A minibinder against the lactose-specific IIa component of the PTS system

The target is the lactose-specific IIa component of a phosphotransferase system (PTS) from the Terrabacteria group, with the sequence: MKMTMEELNNICMEMICNAGEGRAKVFEALEEINNEDYDAAQKKLAEAQELLAEAHRIQFEKLMSPQNAGEEIPVSMLLMHAMDMTMVATSEHDMLQGVVSGRKGRK

The starting design is an 87-residue minibinder with the sequence: NNSSGSVSPLILLIFLRYVANLIIKVAFIVYNRKRADEDDDAEDIAKKVLKTLKKKIKEVKELFKDSPKLQKMFKKVVKKIKKILSQ

Backbone model:
């Protein structure tokens, strides 16, 4: 079974939308960190985490699982972008989560 | 080597991105540990990111459990991470 480019592009756009919105929330959390409002920052990070988790779920269920079951998934620049955006946003989220948790947990 | 089967390019690319994500956390931990004298929060930040790193290592191990080749590669990655963080 071979995934069509149309199917792949739709999956990639779903990942990009979720990861992109999650990343926007991460930057909103950064703004709150700069304002030293760690409760607001934590709220934004939790919202971001839900969106990023959805992007990771899409990648697993619609790309990894089919590939492991023998489906041929085409190569595309959009797929590379979707995967990269998901991971970059996750890394940004996790670093800021560490900052917020470390600063809120001080004493 | 050890595995008779090859890993699909897609699965390998996803795996490498997860590894990169872990390495970025390692770098951030090291950065904060070096700044402990400059920033009162740096040690606590490093501790929190370390907890996240350990959780993510378990998640990546589970996510790729069906690939013996990637498990072998991942064991080497984890060993190097532990060495870096133990000093």

The site is almost entirely helical. At one end, target Phe60, Met64, Met80 and Met83 form a largely nonpolar surface edged by Gln67. The middle runs from Asp84 and Met87 to Ser91 and Asp94, and the far end holds Met95, Val99, Ser101, Gly102 and Arg103.

The binder lays its first helix along this surface, with Leu10, Ile11, Leu13 and Ile14 at the nonpolar end, Arg17, Tyr18, Asn21 and Lys25 in the middle, and Phe28 at the far end. Its second helix runs back alongside and adds further contacts. All structures and binding changes described here are computed rather than measured. Each mutant is built on and compared with the reference, the best design so far, which is initially the starting design.

Against the target, the Ile11→Val/Tyr18→Phe mutant is predicted to perform worse than the reference. In the first helix, binder Ile11 touches target Met64 and Gln67, while the shorter valine reaches only Gln67. Phe18 still lies against target His56 and Met87 but, lacking the hydroxyl, gives up the hydrogen bonds to His56 and Gln59. The salt bridge from binder Lys56 to target Asp94 also disappears. Any of these losses could contribute, and neither mutation is kept.

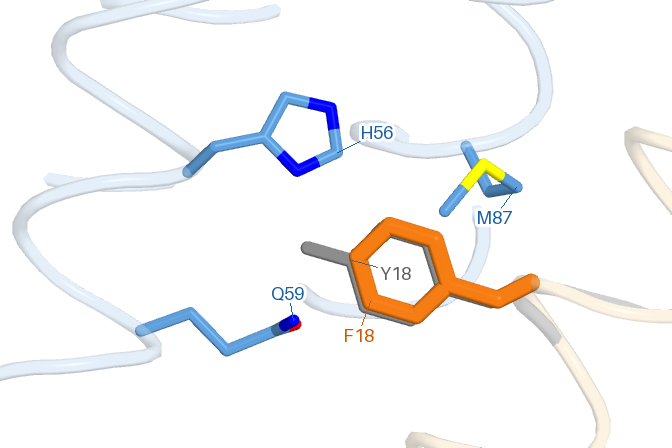
Tyr18→Phe beside target His56, Gln59 and Met87, with the old side chain in gray, the new one in orange and target residues in blue. The close-ups each come from a single predicted structure, whose polar contacts are dashed; the discussion ignores those that don't recur across predictions.

Introduced into this binder, Lys48→Glu is a predicted improvement for binding. This second-helix position rests against target Ser101 with either side chain, so the contacts do not explain the gain. One possibility is that a negative charge better suits the end of the site that carries target Arg103 and Arg106. The mutant becomes the reference.

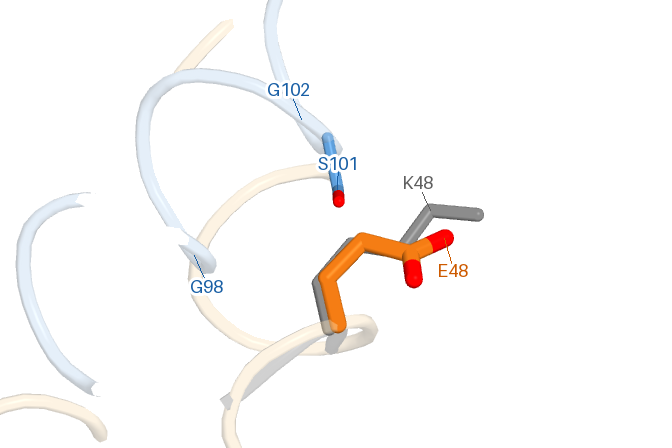
Lys48→Glu beside target Gly98, Ser101 and Gly102.

Taken alone, Lys56→His is expected to leave binding about as tight as in the reference. Binder Lys56, in the second helix, forms a salt bridge with target Asp94, which histidine only grazes. Meanwhile binder Asn21 shifts its hydrogen bond from the backbone of target Met87 to Ser91, and binder Ile24 settles against target Ser91 and Met95. These adjustments may offset the lost bridge, or the bridge may be worth little. Lys56 stays.

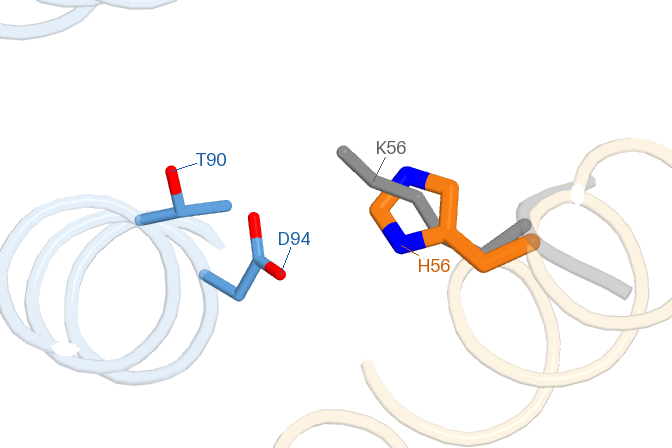
Lys56→His beside target Thr90 and Asp94.

The Asn21→His/Lys25→Leu mutant is set against the reference, and its computed binding is far superior. Both positions face the middle of the site from the first helix. Asn21 touches target Ser91 and hydrogen-bonds to the backbone of Met87, whereas the histidine ring lies against Met87, Thr90, Ser91 and Asp94 and hydrogen-bonds to Ser91 and Asp94. Leu25 surrenders the lysine's salt bridge to target Asp94 and only brushes that residue and Met95. Binder Ile24 gains contact with target Ser91 and Met95, while binder Tyr18 leaves target His56. Removing the lysine may free Asp94 to pair with position 21, but the mutations arrive together and the credit cannot be divided. Both join Glu48 in the reference.

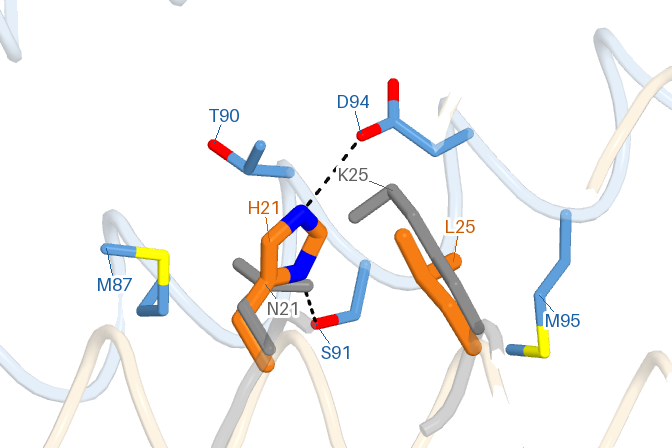
Asn21→His/Lys25→Leu beside target Met87, Thr90, Ser91, Asp94 and Met95.

Against the target, the Tyr18→Met mutant is modelled as performing on par with the reference. In this background the tyrosine touches only target Met87. Methionine finds no lasting partner, and binder Ala20 takes up contact with Met87 as binder His21 loses it. Binder Ile14 also parts from target Met83. The aromatic ring appears dispensable here, but the mutation is not carried forward.

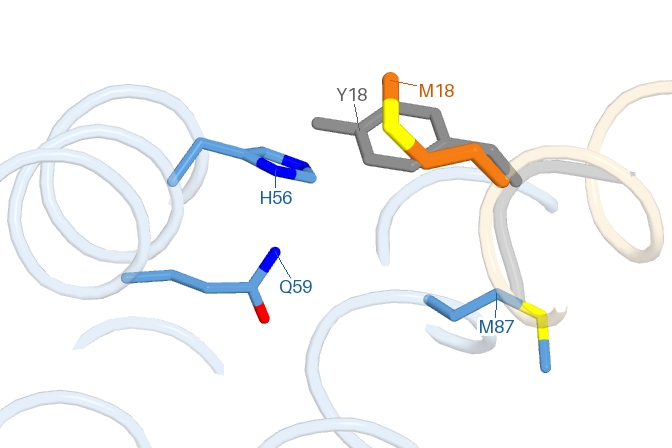
Tyr18→Met beside target His56, Gln59 and Met87.

Introduced into this binder, Ser8→Asn/Leu13→Val is a neutral change for predicted binding. Position 8, in the loop before the first helix, still touches target Gln67, and the smaller valine still reaches target Met80. Binder Leu10 loses contact with target Leu63. That both mutated positions keep their partners probably accounts for the tolerance. The reference is unchanged.

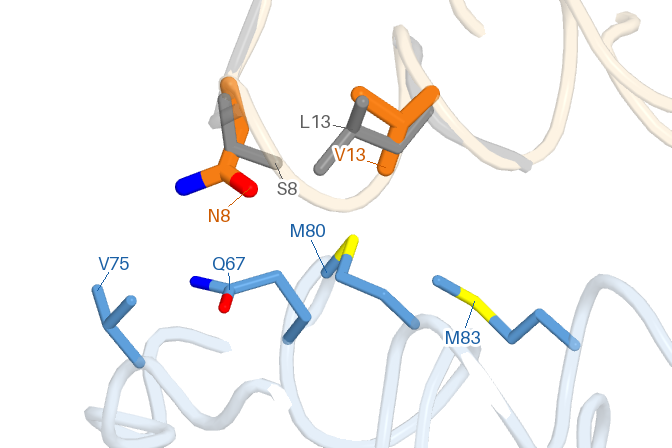
Ser8→Asn/Leu13→Val beside target Gln67, Val75, Met80 and Met83.

Taken alone, the Glu48→His mutant may well bind as tightly as the reference, according to the prediction. Histidine rests against target Ser101 just as glutamate and lysine do. Since a mostly uncharged residue serves as well as an acidic one, the earlier gain may owe more to removing the lysine than to adding a negative charge. Glu48 is retained.

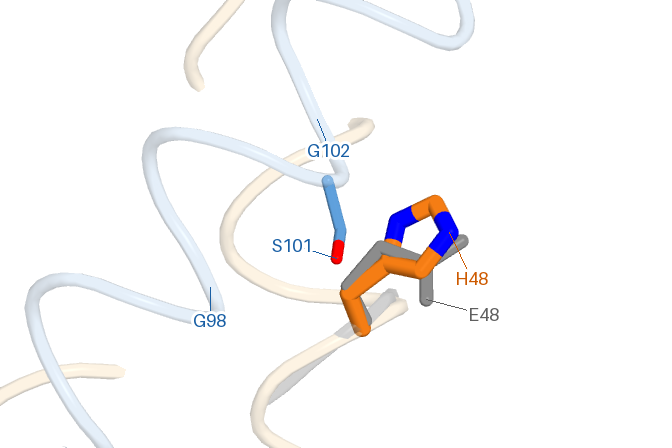
Glu48→His beside target Gly98, Ser101 and Gly102.

When the Ile11→Asn mutant is set against the reference, its modelled binding is about the same. Isoleucine's packing against target Met64 and Gln67 gives way to hydrogen bonds with Gln67 and Asn68. Binder Ser8 also bonds to Gln67, and binder Leu13 reaches target Met83. At this border between methionine and amide side chains, polar contacts seem able to replace nonpolar ones. Ile11 stays.

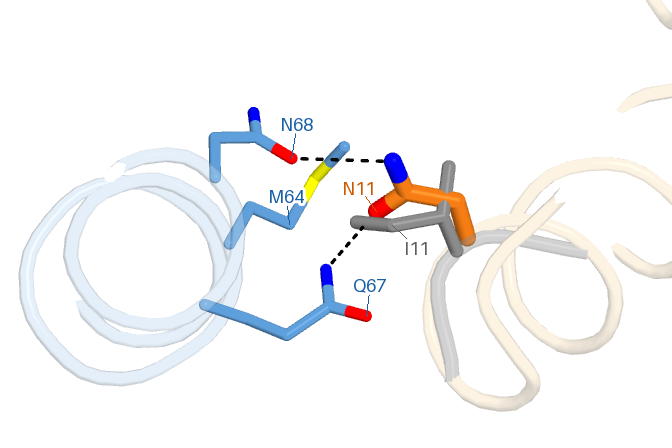
Ile11→Asn beside target Met64, Gln67 and Asn68.

Against the target, the binder's Leu63→Met mutant is predicted to perform level with the reference. From the second helix, either side chain covers target Phe60 and Met64, and binder Tyr18 regains contact with target His56. The patch apparently accepts one medium-sized hydrophobic residue as readily as the other, and the leucine is kept.

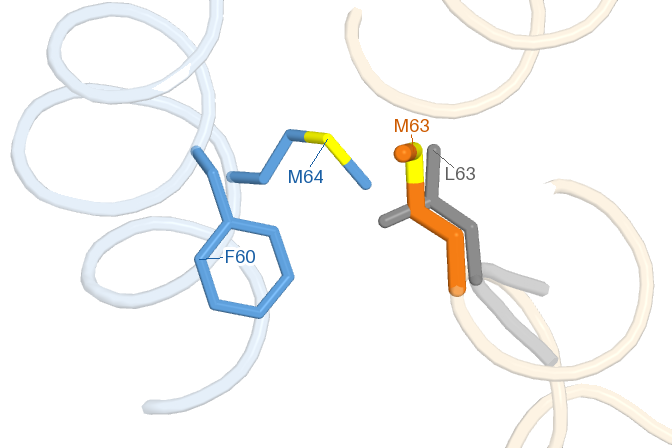
Binder Leu63→Met beside target Phe60 and Met64.

Introduced into this binder, Lys56→Arg is computed to be neutral for binding. Arginine preserves the positive charge and the salt bridge to target Asp94. Binder Tyr18 recovers its contact with target His56 and its hydrogen bond to Gln59, and binder Leu25 closes on Asp94. These additions bring no evident benefit, and the reference stands.

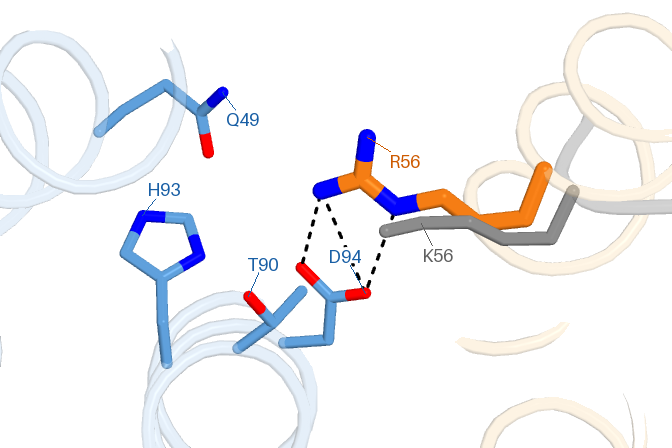
Lys56→Arg beside target Gln49, Thr90, His93 and Asp94.

Taken as a pair, Ile11→Asn/Arg17→Trp is expected to give binding about as tight as that of the reference. Binder Arg17, in the first helix, lies along target Met83 and Met87 and forms a salt bridge with Asp84. Tryptophan loses the bridge and instead covers target Asp84, Met87 and Val88. Asn11 trades its packing for a hydrogen bond to target Asn68, while binder Ser8 again bonds to target Gln67 and binder Leu13 reaches target Met83. The new contacts may balance those lost. Neither mutation is adopted.

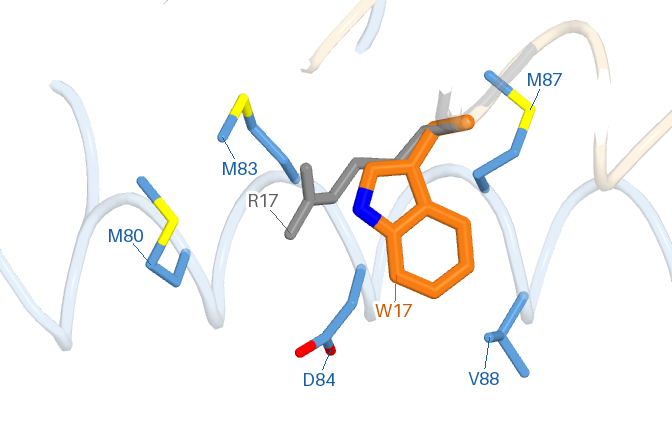
Arg17→Trp beside target Met80, Met83, Asp84, Met87 and Val88.

The Arg35→Gln/Lys56→Arg mutant is compared with the reference, and its predicted binding is indistinguishable. Binder Arg35, in the first helix, sits near the like charge of target Arg103. Glutamine removes that pairing without making a stable contact of its own. Arg56 keeps the bridge to target Asp94, binder Tyr18 and Leu25 gain the same contacts as with Lys56→Arg alone, and binder Leu10 loses target Leu63. As Arg56 is neutral by itself, the repulsion at position 35 probably costs little. The reference is retained.

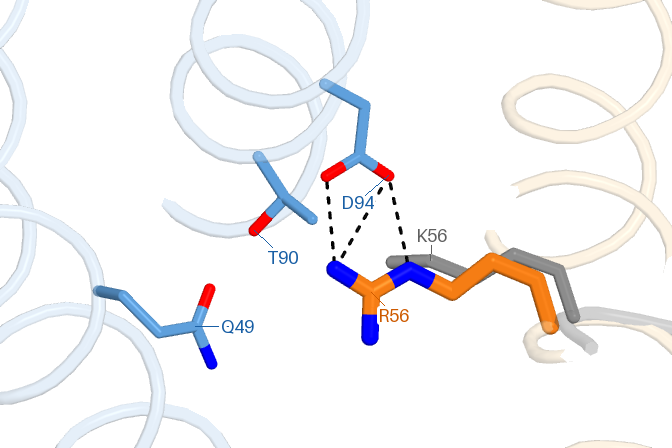
Lys56→Arg beside target Gln49, Thr90 and Asp94.

Against the target, the Arg17→Gly mutant performs on par with the reference in the prediction. Deleting the side chain removes the salt bridge to target Asp84 and leaves only a glancing contact with Met87. Nearby, binder Leu10 gains target Leu79, binder Leu13 moves from target Met80 to Met83, and binder Tyr18 touches target His56. Either this repacking compensates or the arginine contributes less than its contacts suggest. Glycine is not carried forward.

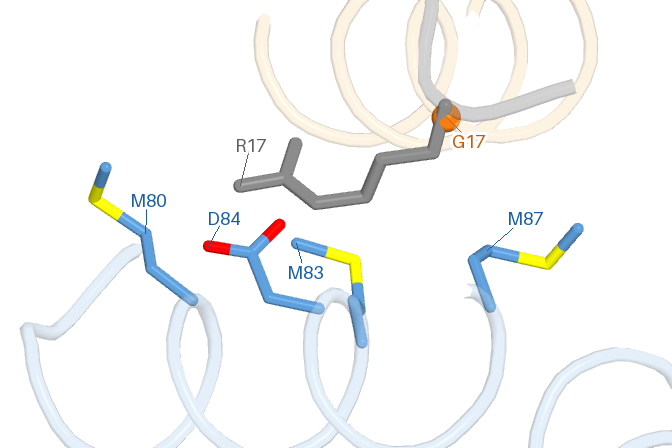
Arg17→Gly beside target Met80, Met83, Asp84 and Met87.

Introduced into this binder, Ser8→Ala/His21→Asn is a neutral change for modelled binding. Ala8 still touches target Gln67, which now hydrogen-bonds to the backbone of binder Leu10 and Ile11, and Leu10 also reaches target Leu79. Asn21 packs only against target Met87 but keeps the hydrogen bonds to Ser91 and Asp94, while binder Thr52 loses contact with Asp94. Asparagine makes no such bond to Asp94 while Lys25 is present, which suggests that Lys25→Leu matters to the earlier gain, although the new bonds near position 8 could mask a cost of losing histidine. Ser8 and His21 stay.

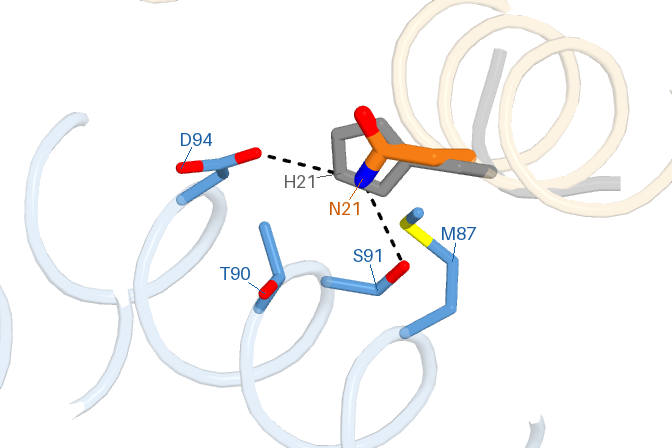
His21→Asn beside target Met87, Thr90, Ser91 and Asp94.

Taken alone, the Arg17→Asn mutant is expected to bind about as tightly as the reference. A hydrogen bond to target Asp84 replaces the salt bridge, and contact with Met87 persists. Binder Leu13 shifts from target Met80 to Met83, which binder Ile14 releases. The result again implies that position 17 needs no positive charge, and the reference is unchanged.

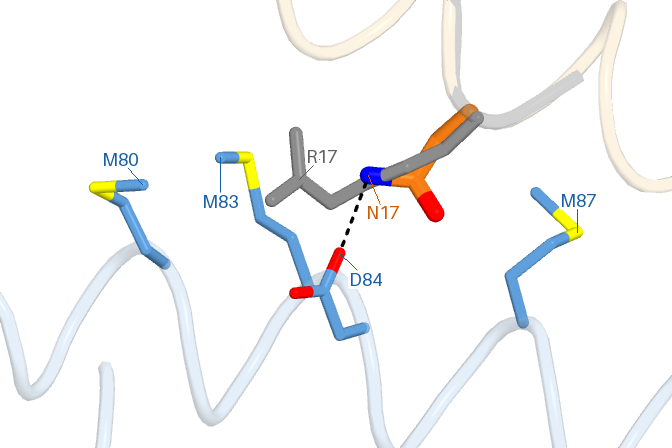
Arg17→Asn beside target Met80, Met83, Asp84 and Met87.

Set against the reference, the binder's Asp44→Gln/Leu63→Val mutant shows much the same computed binding. The positions lie far apart along the second helix, and each keeps its partners: Gln44 rests on target Gly102, and Val63 on target Phe60 and Met64. Neither the charge at 44 nor the side-chain length at 63 seems critical. Neither mutation is kept.

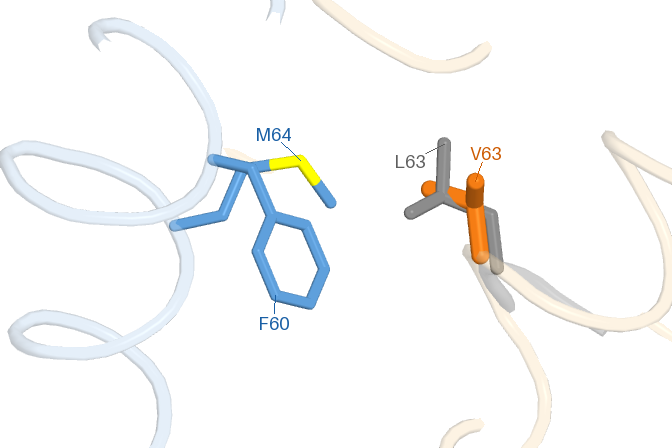
Binder Leu63→Val beside target Phe60 and Met64.

Against the target, the Arg17→Leu mutant is predicted to match the reference. Leucine touches target Met83, Asp84 and Met87 as arginine does, without the salt bridge, and binder Leu13 gains Met83. It may stand in for the aliphatic stem of arginine, but the similar results with tryptophan, glycine and asparagine point more simply to a permissive position. Arg17 stays.

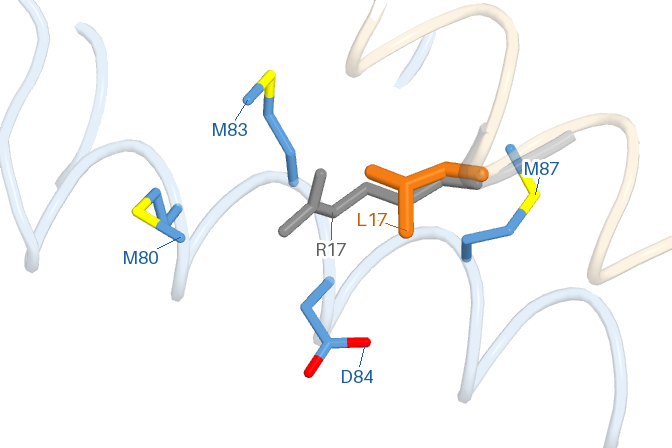
Arg17→Leu beside target Met80, Met83, Asp84 and Met87.

The best design of the series carries Lys48→Glu/Asn21→His/Lys25→Leu. Its interface is modelled with confidence, and its predicted binding is far better than that of the starting design. Its sequence is: NNSSGSVSPLILLIFLRYVAHLIILVAFIVYNRKRADEDDDAEDIAKEVLKTLKKKIKEVKELFKDSPKLQKMFKKVVKKIKKILSQ

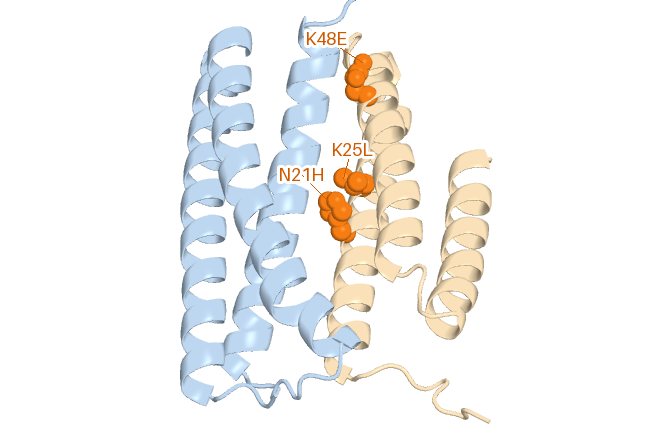
The final complex, with the target in pale blue, the binder in pale orange and the side chains of binder His21, Leu25 and Glu48 as orange spheres.

The predictions favor a binder that meets the polar middle of this site with hydrogen bonds and covers the methionine-rich surface on either side with nonpolar residues. At binder position 21 they favor a side chain that bonds to both target Ser91 and Asp94, as histidine does and asparagine can, together with leucine rather than lysine at 25. At position 48, glutamate or histidine is preferred to lysine. The nonpolar cover comes from binder Leu10, Ile14 and Phe64 around target Met64 and Met83, and from binder Ile24, Phe28 and Ile45 around target Met95 and Val99. These positions are never varied, so their importance is inferred from contacts alone.

Elsewhere the predictions allow latitude. Binder position 63 accepts leucine, methionine or valine, position 56 accepts lysine, arginine or histidine, and position 17 takes side chains of very different size and polarity, so a salt bridge in a model is no proof of a useful interaction. The choices to avoid are lysine at 48, the combination of Asn21 with Lys25, and, at least in the starting background, shortening Ile11 while removing the hydroxyl of Tyr18.